Student: An isoleucine near the target's C-terminus has several binder side chains gathered around it. The target is a bacterial GIY-YIG domain-containing protein, with this sequence: MRCFLYILKSLKDQEYYIGIAEDVEKRLKQHNAGKTFSTRSRRPFLLIYEEEHPTREAARKREMFLKSYAGVKEKRKIVNRIKNIGL

The starting minibinder has 73 residues: MSEKERMIIEMLRRAGINVREIRRVGRDTYDVTAASGKSFRVIAEDIPRDAVEGAEAEDPPFNLNLRLIPKPQ

How do they fit together?

Tutor: All structures and binding outcomes here come from computation, not experiment. That isoleucine is target I85, contacted by binder I17, A34 and F40. In the binder's fourth strand, L66 and L68 form backbone hydrogen bonds with target L47. Its first helix rests on target L11, while binder E45 and N65 face the target helix carrying E25, L28 and K29.

Student: What does the first trial, I17L+L66K, do to the binder?

Tutor: Predicted affinity is far lower, and the variant cannot be placed reliably on the target. Originally, loop residue I17 meets target I82, I85 and G86, and L66 lies against target L46. Putting a charged lysine on that nonpolar surface is a plausible cause, but the two changes cannot be separated.

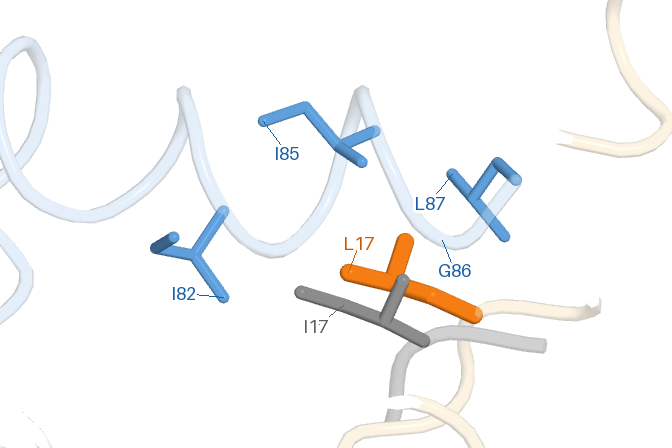
I17L overlaid on the earlier pose near target I82, I85, G86 and L87, with the old side chain gray, the new one orange and target residues blue. The close-ups each come from a single predicted structure, whose polar contacts are dashed; the discussion ignores those that don't recur across predictions.

Student: What about R14M, in the first helix?

Tutor: Predicted binding is essentially unchanged. Methionine keeps both the contact with target L11 and the backbone hydrogen bond to target Q14, so arginine's charge seems dispensable. Only improvements are carried forward, so the parent sequence, our best so far, stays.

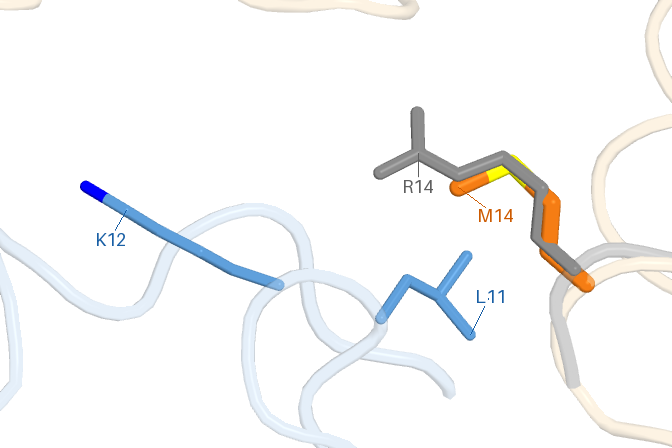
R14M beside target L11 and K12.

Student: And N65A, in the fourth strand?

Tutor: Predicted affinity is much higher, and N65A enters the parent sequence. Asparagine touches target L28 and K29 and hydrogen-bonds to N32, whereas alanine simply rests against L28. That bond may not repay the cost of fitting a larger, polar group here and stripping away its water.

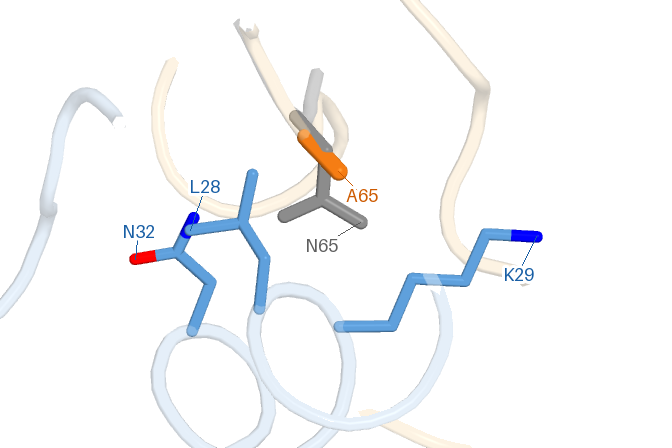
N65A facing target L28, K29 and N32.

Student: How does the loop change G54T fare?

Tutor: It is computed to be neutral. Glycine grazes target R40, and threonine finds no lasting partner. Nearby binder residues gain contacts with target G34, K35 and R40, perhaps offsetting losses elsewhere.

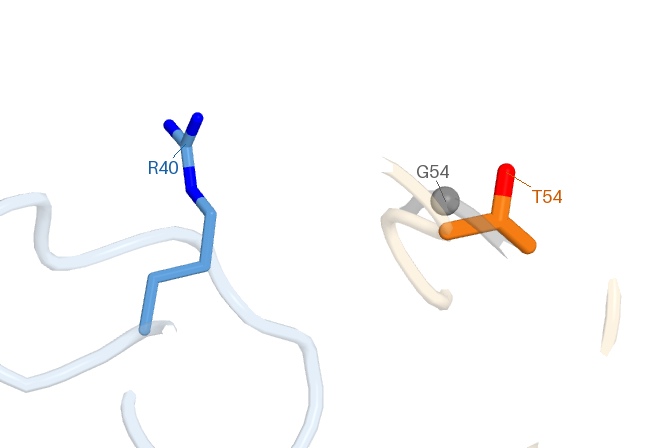
G54T near target R40.

Student: What happens with L12A, in the first helix?

Tutor: Predicted binding is reduced. Leucine only brushes target L46, and alanine has no stable contact. So small a loss hardly explains the result; leucine may also support the binder's own fold.

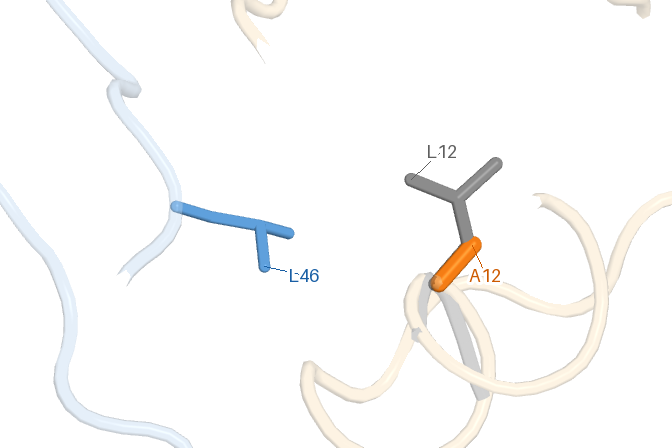
L12A near target L46.

Student: Does F62Y, in a loop, make a difference?

Tutor: Predicted affinity stays about level. Either ring lies against target R43 and P44. Tyrosine adds a hydrogen bond to the R43 backbone, which may merely replace one with water.

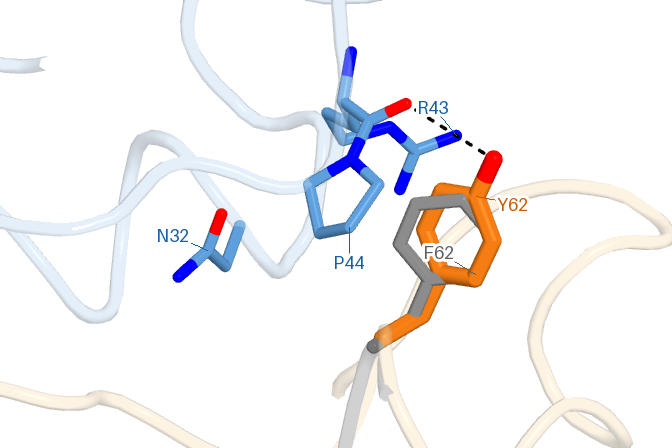
F62Y with target N32, R43 and P44.

Student: What about E45L, in the third strand?

Tutor: This change is computed to be favorable and is kept. Glutamate forms a salt bridge with target K29 but sits close to the negative E25. Leucine touches both without a charge, and binder R67 gains a salt bridge to E25. Relief from repulsion probably outweighs the lost pairing.

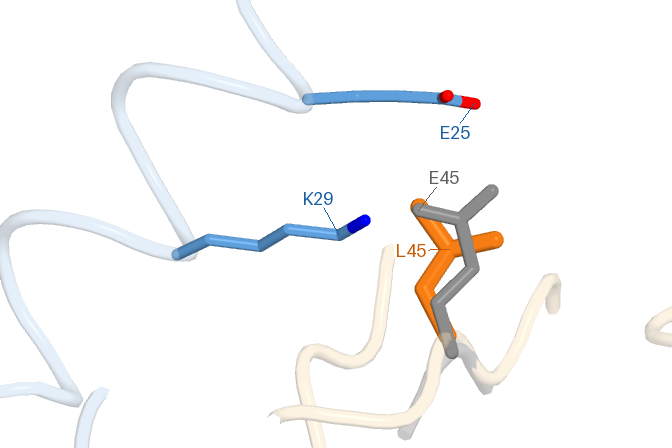
E45L beside target E25 and K29.

Student: And K38M+V52M?

Tutor: Together they leave predicted binding about the same. In the third strand, M38 still touches target I85 but loses lysine's hydrogen bond to the N84 backbone. In the loop, M52 meets target A33 just as valine does.

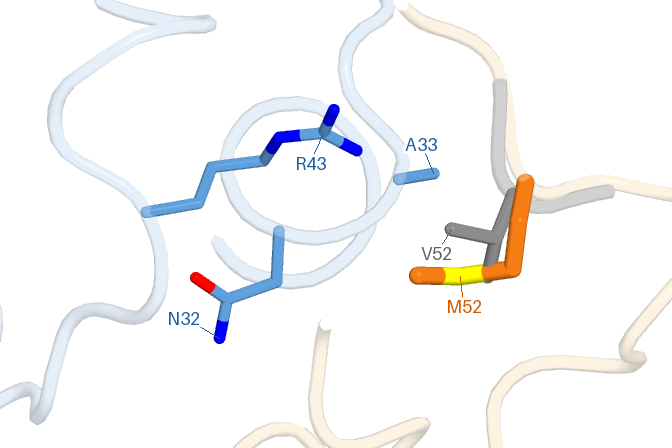
V52M near target N32, A33 and R43.

Student: What does A51E do in that loop?

Tutor: Predicted affinity hardly moves. Alanine skims target A33 and K35, while the glutamate variant makes a backbone hydrogen bond to K35. The new charge finds no salt bridge.

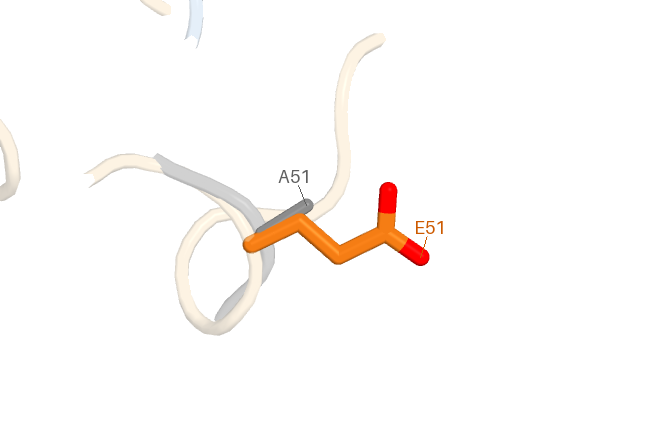
A51E, with no target residue close enough to draw.

Student: Suppose asparagine returns, with A65N?

Tutor: Predicted binding is sharply reduced, so alanine stays. Both residues touch target L28 and K29 in this comparison, and asparagine restores the hydrogen bond to N32, but binder M11, V52 and E56 lose contacts. The swap in both directions suggests that a close fit matters more than that bond.

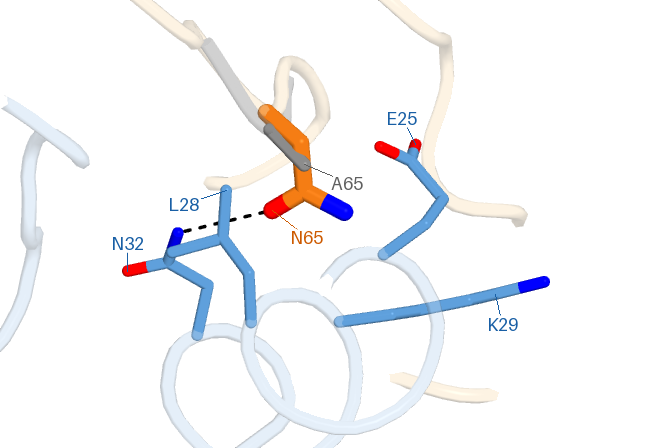
A65N facing target E25, L28, K29 and N32.

Student: How about L12Y?

Tutor: It is computed to be strongly unfavorable. Tyrosine engages target L46 more fully than leucine, but binder M11 loses its hold on L46, and binder L68 loses its backbone bond to target L47. The ring may wedge the strands apart. Since alanine also fares poorly, leucine's intermediate size seems to suit this position.

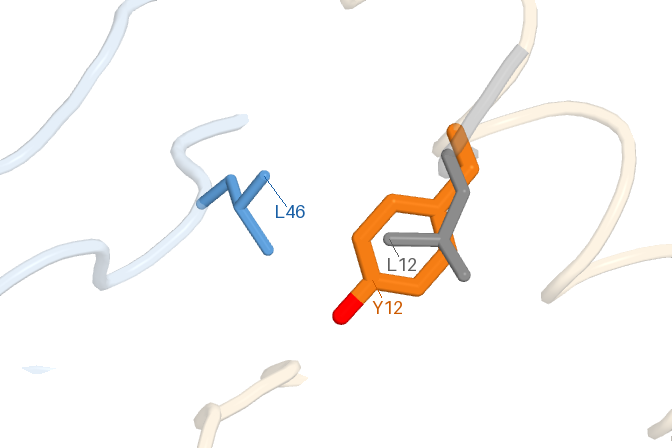
L12Y beside target L46.

Student: What follows from F40L, in the third strand?

Tutor: Predicted affinity is higher, and the parent sequence takes on F40L. Either side chain contacts target I85. With leucine, binder I17 also reaches I85 and binder P70 reaches target I82, though some other contacts, including those with target G86 and L87, disappear. Less bulk may let the neighbors settle around the isoleucines.

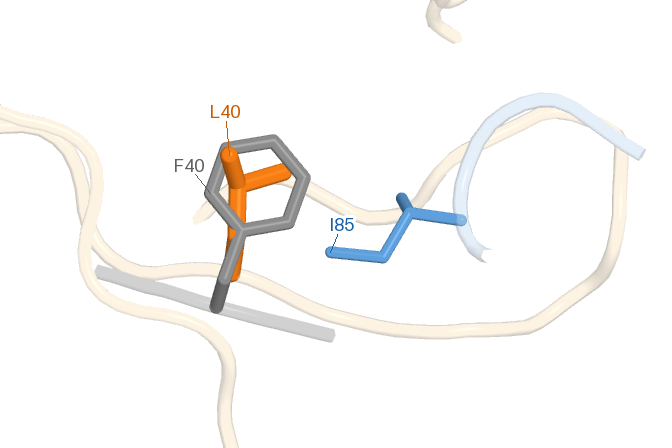
F40L beside target I85.

Student: And A15L+D46N?

Tutor: Predicted binding is effectively unchanged. In the helix, L15 trades a backbone hydrogen bond to target K9 for packing against K9, L11 and L46, while binder M11 loses L46 and R14 loses its bond to target Q14. Gains and losses may cancel. Binder position 46, in the third strand, remains at the fringe of target K29.

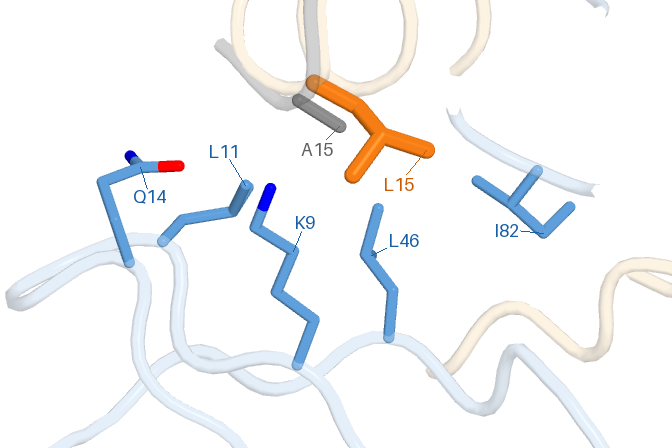
A15L among target K9, L11, Q14, L46 and I82.

Student: What does R67Y do in the fourth strand?

Tutor: Predicted affinity is lower. Arginine forms salt bridges with target E25 and E50. Tyrosine keeps the packing against E25 and L47, adds L28 and hydrogen-bonds to the E25 backbone, but apparently cannot replace a positive charge between acidic residues.

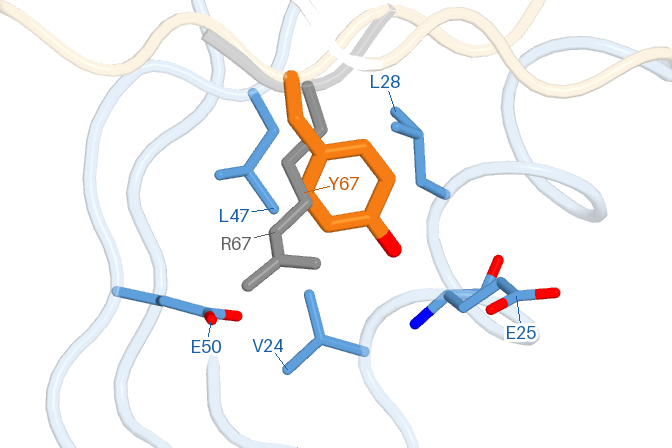
R67Y among target V24, E25, L28, L47 and E50.

Student: How does A51E behave in the present parent sequence?

Tutor: Again it is computed to be neutral. This time alanine has the backbone bond to target K35, and glutamate only skims A33 and K35. That bond therefore seems to reflect loop placement more than side-chain identity.

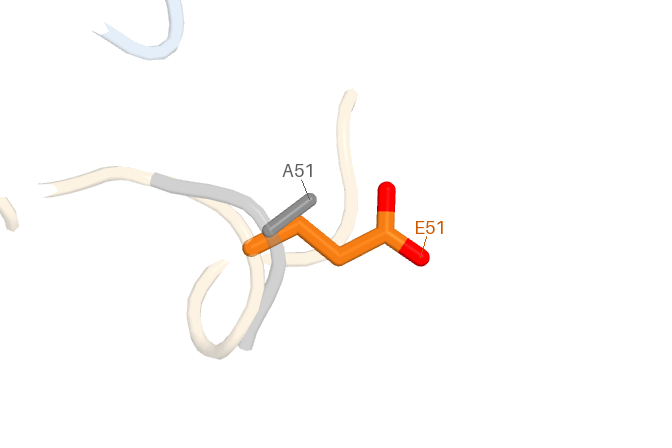
A51E, without any target residue in drawing range.

Student: What about L66W?

Tutor: Predicted binding is greatly reduced. Tryptophan keeps leucine's contact with target L46 and backbone bond to L47, and reaches I48 and I82 too. However, binder M11 shifts from target L46 to P44, and salt bridges to target R40 and E25 are lost. The large ring probably pushes the rest of the interface out of position.

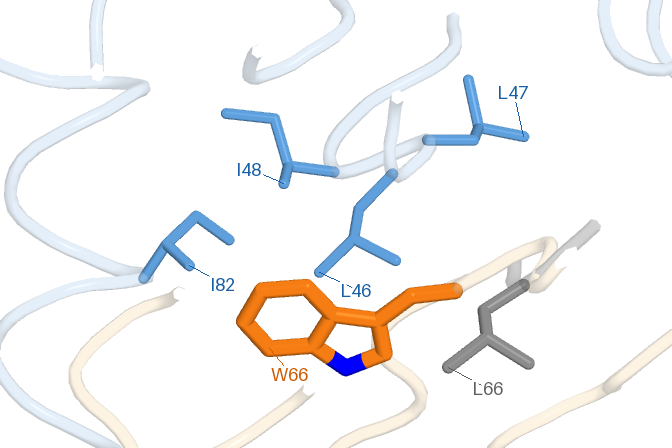
L66W among target L46, L47, I48 and I82.

Student: And the loop change E53V?

Tutor: Predicted affinity is similar. Valine gives up salt bridges with target K35 and R40, touches G34, and retains the backbone bonds to A33 and R43. The main chain may matter more here than the charge.

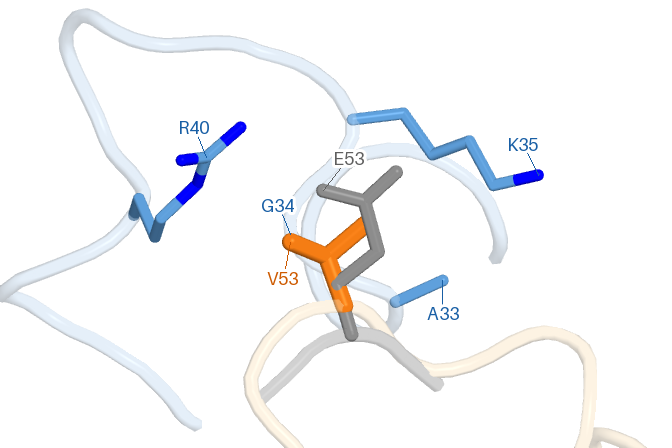
E53V near target A33, G34, K35 and R40.

Student: How does P70K fare, in the fourth strand?

Tutor: It is computed to be unfavorable. Proline sits against target I82 and I85, whereas lysine makes only glancing contact with R81. Losing that compact nonpolar cover is the likely cost.

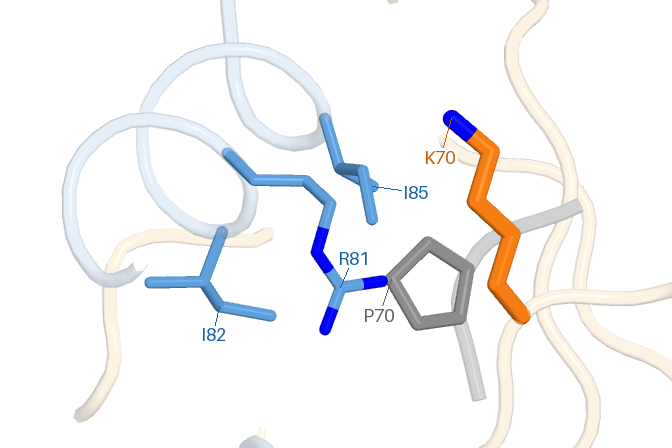
P70K near target R81, I82 and I85.

Student: What happens with L45R+P61L?

Tutor: Predicted binding is improved, and both changes are kept. Arginine preserves the packing against target E25 and K29 and adds a salt bridge to E25. Loop position 61 only grazes target P44 with either residue. The progression from negative to neutral to positive at binder position 45 suggests that charge matters, although this trial does not isolate L45R.

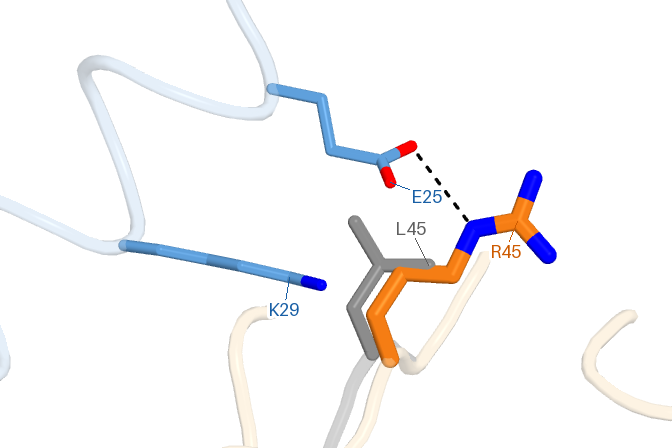
L45R beside target E25 and K29.

Student: Which design comes out best overall?

Tutor: The one carrying F40L+E45R+P61L+N65A relative to the start. Its predicted affinity is far higher, and its interface is modelled with confidence. Its sequence is: MSEKERMIIEMLRRAGINVREIRRVGRDTYDVTAASGKSLRVIARDIPRDAVEGAEAEDPLFNLALRLIPKPQ

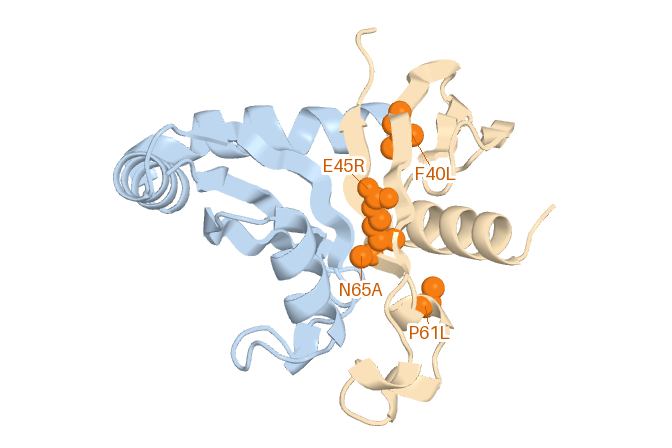
The whole final complex, with the target pale blue, the binder pale orange and side chains that differ from the start as orange spheres.

Student: So what does this target want from a binder?

Tutor: The predictions favor a strand whose L66 and L68 pair with the backbone of target L47, with a small alanine at binder position 65 against target L28. They favor arginine at 67 for target E25 and E50, and leucine or possibly better arginine at 45. Around target I82 and I85 they prefer compact nonpolar side chains, notably binder L40 and P70, and leucine remains the preferred residue at binder position 12. The changes tried at loop positions 51 to 54 and 62 matter little.

They argue against asparagine at 65, glutamate at 45, tyrosine at 67, lysine at 70, shrinking position 12, and large rings at 12 or 66, even where the new side chain makes extra contacts.